An aspartate on a helix of the DUF86 domain-containing protein lies at the centre of this site, touched by all three heavy-chain CDR loops of an antibody Fv. More acidic residues surround it, interspersed with nonpolar patches.

Target sequence: MNDRDLTILKKMIRYADEIEWTIEKMNLDFEMFESDFIAKNAIAMCILQIGELVGKLTEETKKKYNKMPWKDIRSIRNIAAHNYGELDNEVLWETVTDDIPKLKDYCENILSENNN

Starting Fv: VH: EVQLLESGGGLVQPGGSLRLSCAASGFTVSDYDMSWVRQAPGKGLEWVSSIKILRGLTYYADSVKGRFTISRDNSKNTLYLQMNSLRAEDTAVYYCARKKLFFKESEDDFEVWGQGTTVTVSS VL: QAVLTQPASLSASPGASASLTCTLRSGINVENKLIYWYQQKPGSPPQYLLRYLSDSDKQQGSGVPSRFSGSKDASANAGILLISGLQSEDEADYYCMILHSGGEVFGGGTKLTVL

Backbone model:
């Protein structure tokens, strides 16, 4: 795997960490997330960055790690950008509390395989 | 093979306590959204509690909040439901479930339910 | 007012189609809700069938026949489970579910009888 793709994965992990920190720092629950546009905007920016970063990965890397849901990760950017105020906040909350942590674990495992 | 096996049900008097267990095999419980869902005799499904992947955040139905506690023990790969101050309306079969994530399915990431364990609250 | 409403029973003939509805409470727009469907046979746990947000965002459960499908009727504010080519083994209780208020909410269930 080339160094650029490794750097992209590290950036994806950093944005996933920023989502987690936002939830932790603000002690968010779903009700607070639903009503707090500052928290939603901060989290949406992180999601946008993760989606952009997936678009920059080489096709070789995506093919090698094809168990990663690269298309779904790419499309989460569109969900956050296009329908933020009209999206089901519960789907967005499920994504950040379940899917994003799993995405982070996948990226960490890829990095571990390449950082002997 | 992905499997869930509930245990710990039984007969208990009102005001009593029980701890339900859900032993998981074929996957790691902390890697998934896990839920407890119950079904009273002759009734429909009622969600009880969930534990999220992120930091193990927990959620409860209003009917059980303050009385029930969901938890997991990663060393035993087991989900728990601590039930206190039990009432007759808590009588049900209790199922644990591994929930499917929002992202497109993978071969390893499907929703699985256990066989259930029966709790009877009666004097 | 119930969050999800399902008819208590529905009957249909073998080989026909059954259309099971799951109506959302006023104030919850079905068009933006991910609708989950479950089958439960007597004495057995529920089994996940599928989920449906749109034709481009749907998922069939593992091993669930393609004759089970989801859709929505926006004018009725309802999710729909369609079962085509009904077989006797399709006789079961069917539940819809949505994520709501940070938790899961199930409908009351529909008993499907195949006559």
């Amino acid at each position: 795997m080339n160094d650029r793709d490794l750097t992209i994965l590290k950036k994806m992990i950093r944005y996933a960490d920023e989502i987690e920190w936002t939830i932790e720092k603000m002690n968010l629950d779903f009700e607070m997330f639903e009503s707090d546009f500052i928290a939603k905007n901060a989290i949406a920016m992180c999601i946008l960055q993760i989606g952009e970063l997936v678009g920059k990965l080489t096709e070789e890397t995506k093919k090698k790690y094809n168990k990663m849901p690269w298309k779904d990760i790419r499309s989460i950017r569109n969900i956050a950008a296009h329908n933020y105020g009209e999206l089901d906040n519960e789907v967005l909350w499920e994504t950040v509390t379940d899917d994003i942590p799993k995405l982070k674990d996948y990226c960490e495992n890829i990095l571990s395989e390449n950082n002997n | 093979e992905v499997q869930l096996l509930e245990s710990g049900g039984g007969l208990v008097q009102p005001g009593g306590s029980l701890r339900l267990s859900c032993a998981a095999s074929g996957f790691t419980v902390s890697d998934y959204d896990m839920s407890w869902v119950r079904q009273a005799p002759g009734k429909g499904l009622e969600w009880v509690s969930s534990i999220k992947i992120l930091r193990g955040l927990t959620y409860y139905a209003d009917s059980v909040k303050g009385r029930f506690t969901i938890s997991r023990d990663n060393s035993k790969n087991t989900l728990y439901l601590q039930m206190n101050s039990l009432r007759a309306e808590d009588t049900a079969v209790y199922y644990c479930a591994r929930k499917k994530l929002f992202f497109k399915e993978s071969e390893d990431d499907f929703e699985v339910w256990g066989q259930g364990t029966t709790v009877t609250v009666s004097s | 007012q119930a969050v999800l409403t399902q008819p208590a029973s529905l009957s249909a003939s073998p080989g026909a189609s059954a259309s099971l509805t799951c109506t959302l409470r006023s104030g919850i727009n079905v068009e933006n809700k991910l609708i989950y469907w479950y089958q439960q046979k007597p004495g057995s746990p529920p089994q996940y069938l599928l989920r449906y947000l749109s034709d481009s965002d749907k998922q069939q459960g593992s091993g669930v026949p393609s004759r089970f499908s989801g859709s929505k009727d926006a004018s009725a504010n309802a999710g729909i489970l369609l079962i085509s080519g009904l077989q006797s083994e399709d006789e079961a209780d069917y539940y819809c579910m949505i994520l709501h208020s940070g938790g899961e909410v199930f409908g009351g269930g529909t008993k499907l009888t195949v006559l």

Numbering runs sequentially along each chain and follows no antibody scheme. Every structure and binding outcome here is computed rather than measured.

The central aspartate is target Asp98. In the starting model, heavy-chain Lys52 forms a salt bridge with it, while the backbone of heavy-chain Phe102 and Phe103 hydrogen-bonds to its neighbour, Asp99. The light chain meets target Asp88, Glu90 and Glu94. Each mutant is compared with the reference, the best design up to that point.

The predicted summary for heavy-chain I53Y is a large setback. Ile53, in CDR-H2, rests against target Asp98 and Pro101 and makes a backbone hydrogen bond to Asp98. With tyrosine there, the complex cannot be modelled reliably, so its contacts are unknown. The ring may simply not fit the space that isoleucine occupies.

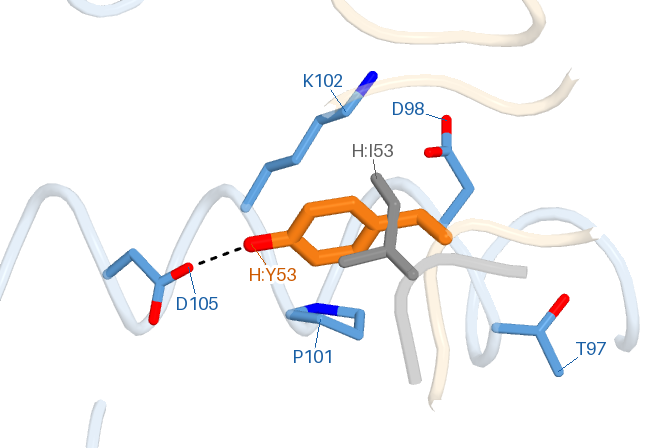
Heavy-chain I53Y, with the old side chain in gray, the new one in orange and target residues including Asp98 and Pro101 in blue. Dashes in these pictures mark polar contacts in a single prediction; the description keeps to bonds found in a majority of the models.

Versus the reference, the heavy-chain K104Y mutant is predicted to bind about equally well. Lys104, in CDR-H3, lies against target Asp72 and makes a backbone hydrogen bond to it. Tyrosine instead contacts target Pro69, Asp99 and Lys102 and hydrogen-bonds to the backbone of target Leu103. Costs nearby may offset those gains: heavy-chain Phe103 leaves Pro69, and heavy-chain Glu105 approaches the like-charged Asp72. Lysine stays.

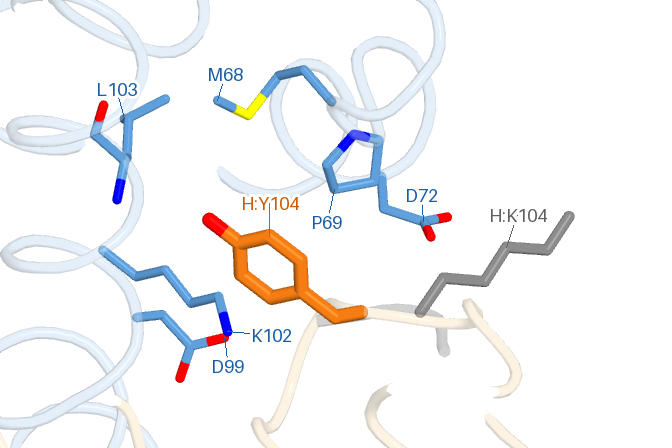
Heavy-chain K104Y among target Pro69, Asp72, Asp99, Lys102 and Leu103.

Once heavy-chain I53V is made, the modelled interaction with the target is undermined. Valine keeps the branched, nonpolar character of isoleucine but is one carbon shorter, and this mutant also lacks a dependable bound structure. Since both a smaller and a larger side chain do worse, a close fit to target Asp98 and Pro101 probably matters.

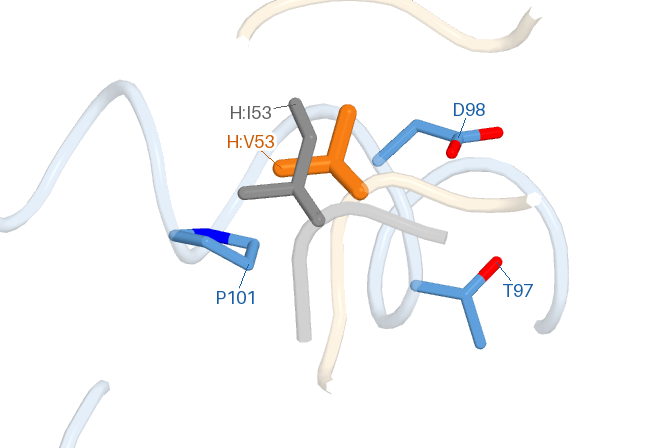
Heavy-chain I53V beside target Thr97, Asp98 and Pro101.

Relative to the reference, light-chain H100N gives an equivalent predicted binder. Histidine and asparagine at this CDR-L3 position both only graze target Glu90. Elsewhere, light-chain Gly102 gains a backbone hydrogen bond to Glu90 and heavy-chain Lys104 reaches target Pro69, while heavy-chain Tyr32 loses its hydrogen bond to target Lys102. These shifts appear to balance, and the replacement is not kept.

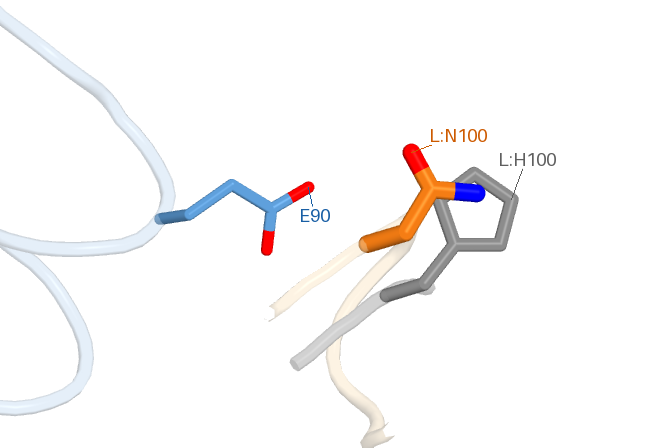
Light-chain H100N next to target Glu90.

For heavy-chain E105Y, the computed result is a large improvement. Glu105, in CDR-H3, has no consistent contact with the target. Tyrosine settles against target Pro69, Lys102 and Leu103 and hydrogen-bonds to the backbones of target Asp99 and Leu103, although heavy-chain Tyr32 gives up its bond to Lys102. The replacement probably helps by anchoring an idle position while removing a negative charge near an acidic surface. This mutant becomes the reference.

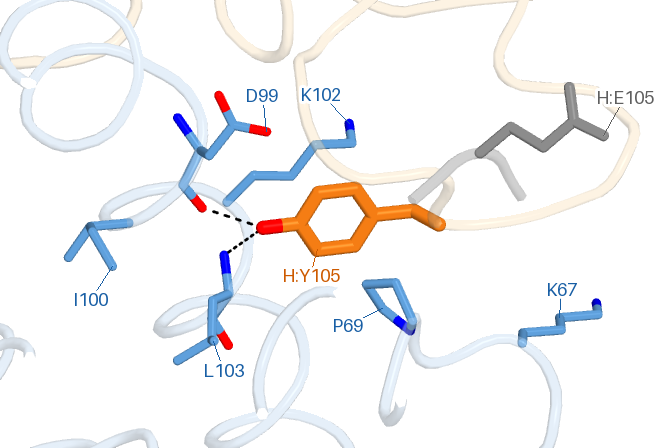
Heavy-chain E105Y, with the old binder laid onto the new pose, near target Pro69, Asp99, Lys102 and Leu103.

Against this new reference, heavy-chain F103Y is expected to be the weaker binder. Phe103, in CDR-H3, nestles among target Pro69, Asp72, Ile73, Ile76, Thr95 and Asp99. Tyrosine keeps the backbone bond to Asp99 and reaches target Ile79, but loses Pro69, Ile73 and Thr95. Heavy-chain Lys104 and Tyr105 also lose their hydrogen bonds to target Asp72 and Leu103, respectively. The added hydroxyl seems to displace the ring from a partly nonpolar pocket, and phenylalanine stays.

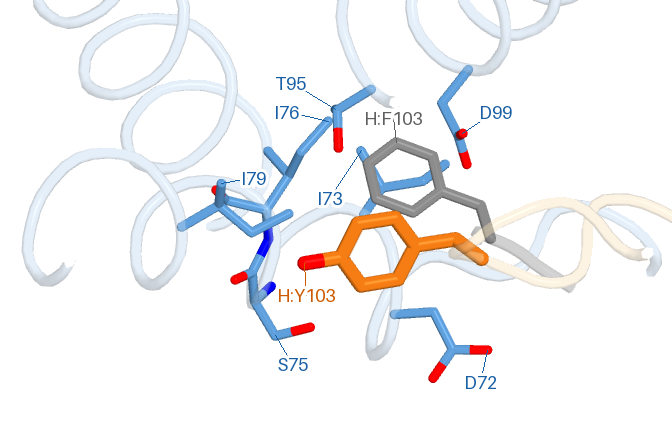
Heavy-chain F103Y among target Asp72, Ile73, Ile76, Ile79, Thr95 and Asp99.

With heavy-chain I53W in place, the predicted interaction is severely undermined. No trustworthy complex emerges to show what becomes of the isoleucine's contacts with target Asp98 and Pro101. The rigid indole is probably too bulky, which agrees with the narrow tolerance suggested by tyrosine and valine.

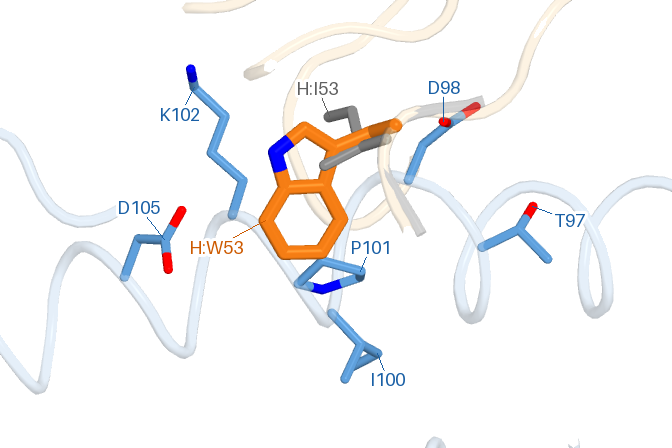
Heavy-chain I53W, laid onto the earlier design's pose, near target Thr97, Asp98, Pro101 and Lys102.

Relative to the reference, light-chain H100A makes the Fv a better predicted binder. Like histidine, alanine hardly meets target Glu90. Light-chain Gly102 gains a backbone hydrogen bond to that glutamate, and light-chain Lys33 loses a salt bridge to it. The same Gly102 bond appears with asparagine for no net benefit, so the contacts do not explain the gain. Ala100 joins heavy-chain Tyr105 in the reference.

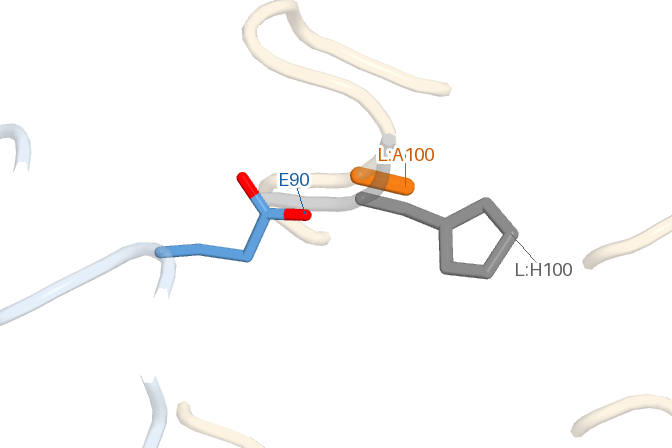
Light-chain H100A next to target Glu90.

Heavy-chain Y32E amounts to a large predicted setback. In the current reference, this CDR-H1 tyrosine only brushes target Lys102. Glutamate forms a salt bridge with the lysine, but heavy-chain Asp31 loses its backbone hydrogen bond to it. New contacts from heavy-chain Ile53 to Lys102 and from light-chain Leu53 to target Ile79 do not rescue the mutant. The contacts alone hardly account for so large a drop, though extra negative charge facing an acidic site may contribute.

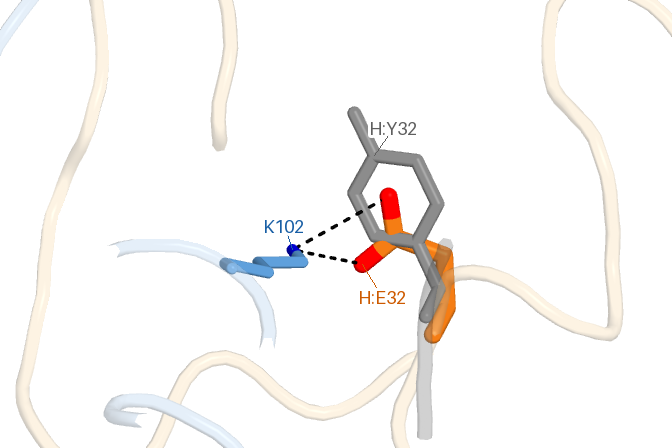
Heavy-chain Y32E beside target Lys102.

Versus the reference, the heavy-chain D33R mutant is predicted to be the stronger binder. Asp33, in CDR-H1, sits close to two target residues of its own charge, Glu94 and Asp98. Arginine still lies against Asp98 and forms salt bridges with both, and heavy-chain Lys52 gains a hydrogen bond to target Thr97. Turning repulsion into attraction is the likely cause. Arg33 is carried forward.

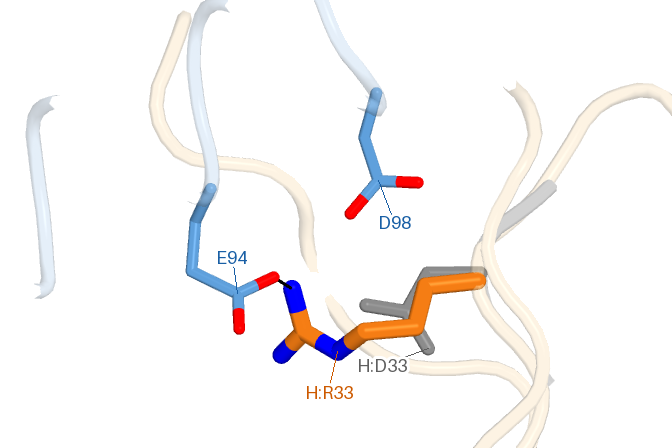
Heavy-chain D33R facing target Glu94 and Asp98.

Once heavy-chain Y105F is made, the computed interaction weakens. In this reference, Tyr105 contacts target Met68, Pro69 and Lys102 and hydrogen-bonds to target Asp99. Phenylalanine covers a similar target patch, made of Pro69, Asp99, Lys102 and Leu103, but makes no hydrogen bond. Heavy-chain Leu101 also comes away from target Asp98. The comparison suggests that the hydroxyl adds something beyond the ring, and tyrosine stays.

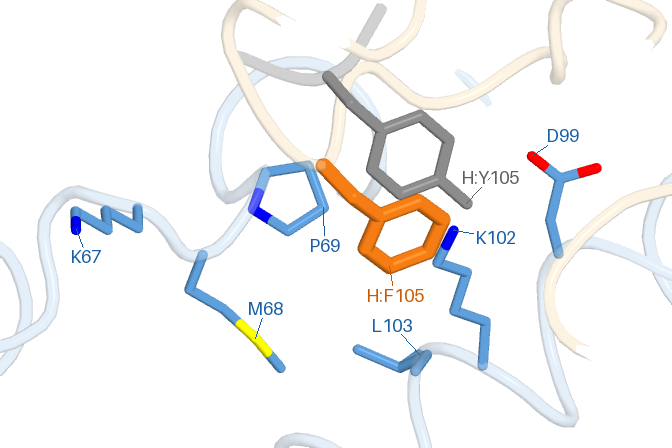
Heavy-chain Y105F among target Met68, Pro69, Asp99, Lys102 and Leu103.

Compared with the reference, light-chain S101T leaves predicted binding about the same. Ser101, in CDR-L3, makes a backbone hydrogen bond to target Glu90, whereas threonine only skims target Phe30 and Glu90. The bond from light-chain Gly102 to Glu90 goes too, suggesting that these links contribute little. Serine is retained.

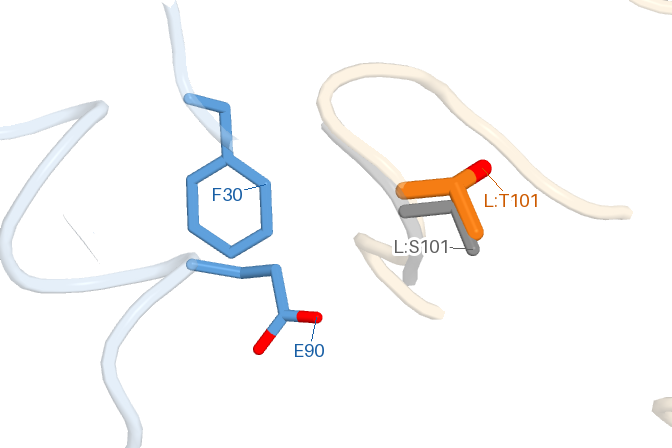
Light-chain S101T near target Phe30 and Glu90.

The modelled outcome for heavy-chain K104M is a large setback. Lysine's backbone hydrogen bond to target Asp72 gives way to one with target Asp99, and methionine tucks against target Pro69, Ile73, Asp99, Lys102, Leu103 and Tyr106. Heavy-chain Asp109 also gains a salt bridge to Lys102. However, heavy-chain Phe103 loses Pro69 and Ile73, and heavy-chain Asp31 loses its backbone bond to Lys102. Methionine may compete for the phenylalanine's pocket more than tyrosine does at this position, since tyrosine spares the Ile73 contact.

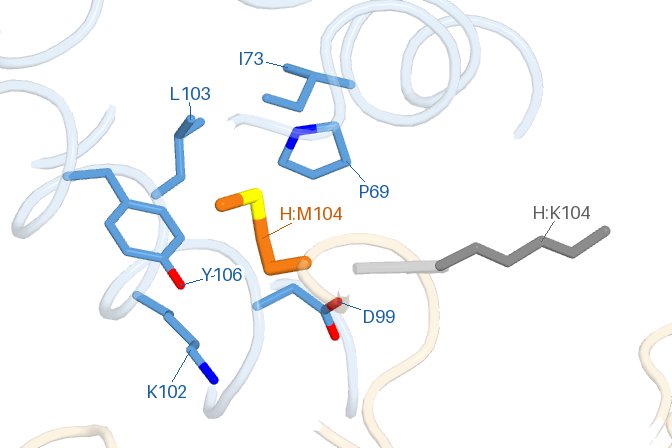
Heavy-chain K104M, with the old binder laid onto the new pose, near target Pro69, Ile73, Asp99, Leu103 and Tyr106.

Next to the reference, heavy-chain Y59L is expected to be an equally good binder. Tyr59, in CDR-H2, leans on target Trp93 and hydrogen-bonds to it, while the shorter leucine finds no lasting contact. The Trp93 interaction therefore seems dispensable. The reference is unchanged.

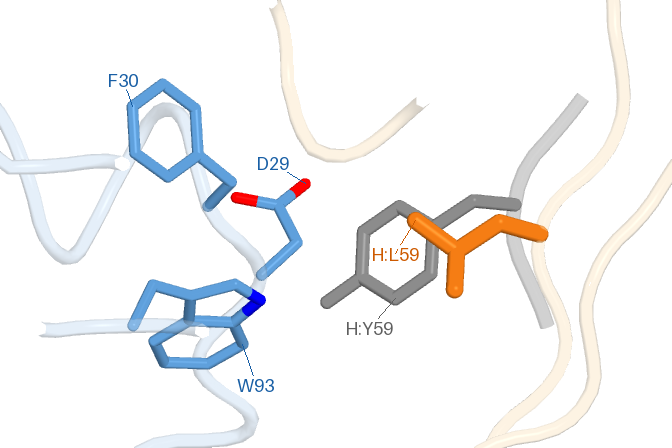
Heavy-chain Y59L near target Asp29, Phe30 and Trp93.

After heavy-chain D31I, the predicted interaction is preserved. Both residues at this CDR-H1 position make a backbone hydrogen bond to target Lys102. Isoleucine rests against target Asp105, where aspartate brings a like charge, and heavy-chain Glu107 picks up a contact with target Lys67. Relieving this repulsion brings no clear benefit, perhaps because solvent already screens it. The replacement is not kept.

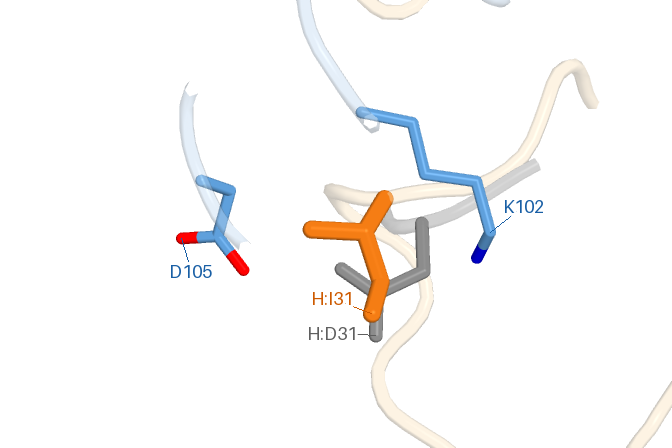
Heavy-chain D31I beside target Lys102 and Asp105.

The best design of the series combines heavy-chain D33R+E105Y with light-chain H100A. It is predicted to bind far better than the starting Fv, and its interface is modelled with confidence.

Final Fv: VH: EVQLLESGGGLVQPGGSLRLSCAASGFTVSDYRMSWVRQAPGKGLEWVSSIKILRGLTYYADSVKGRFTISRDNSKNTLYLQMNSLRAEDTAVYYCARKKLFFKYSEDDFEVWGQGTTVTVSS VL: QAVLTQPASLSASPGASASLTCTLRSGINVENKLIYWYQQKPGSPPQYLLRYLSDSDKQQGSGVPSRFSGSKDASANAGILLISGLQSEDEADYYCMILASGGEVFGGGTKLTVL

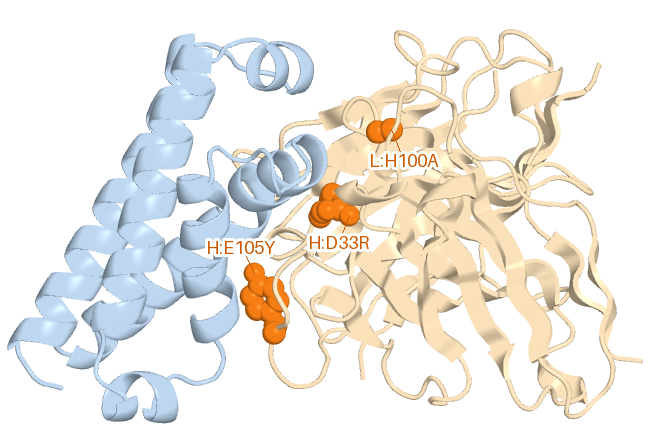
The whole final complex, with the target in pale blue, the Fv in pale orange and the side chains that differ from the start as orange spheres.

Against this target, the predictions favor an interface carried mainly by the heavy chain. Positive side chains suit the acidic centre, with heavy-chain Arg33 pairing with target Glu94 and Asp98, and heavy-chain Lys52 also reaching Asp98. Heavy-chain position 53 prefers isoleucine against target Asp98 and Pro101. Beside it, heavy-chain Leu54 contacts target Glu20, Ile23, Thr97 and Pro101, though no mutant tests it.

In CDR-H3, the models favor phenylalanine at 103 for the pocket around target Ile73 and Ile76. They favor tyrosine at 105, which offers a ring to target Pro69 and Lys102 and a hydrogen bond to target Asp99. Alanine is preferred at light-chain 100 for unclear reasons, while heavy-chain 31 and 59 and light-chain 101 each tolerate the replacement tried.

The predictions argue against aromatics or valine at heavy-chain 53, glutamate at heavy-chain 32, a hydroxyl on the ring at heavy-chain 103 and methionine at heavy-chain 104. A new salt bridge or broader packing can accompany poorer predicted binding, so each gain needs weighing against what the neighbouring residues lose.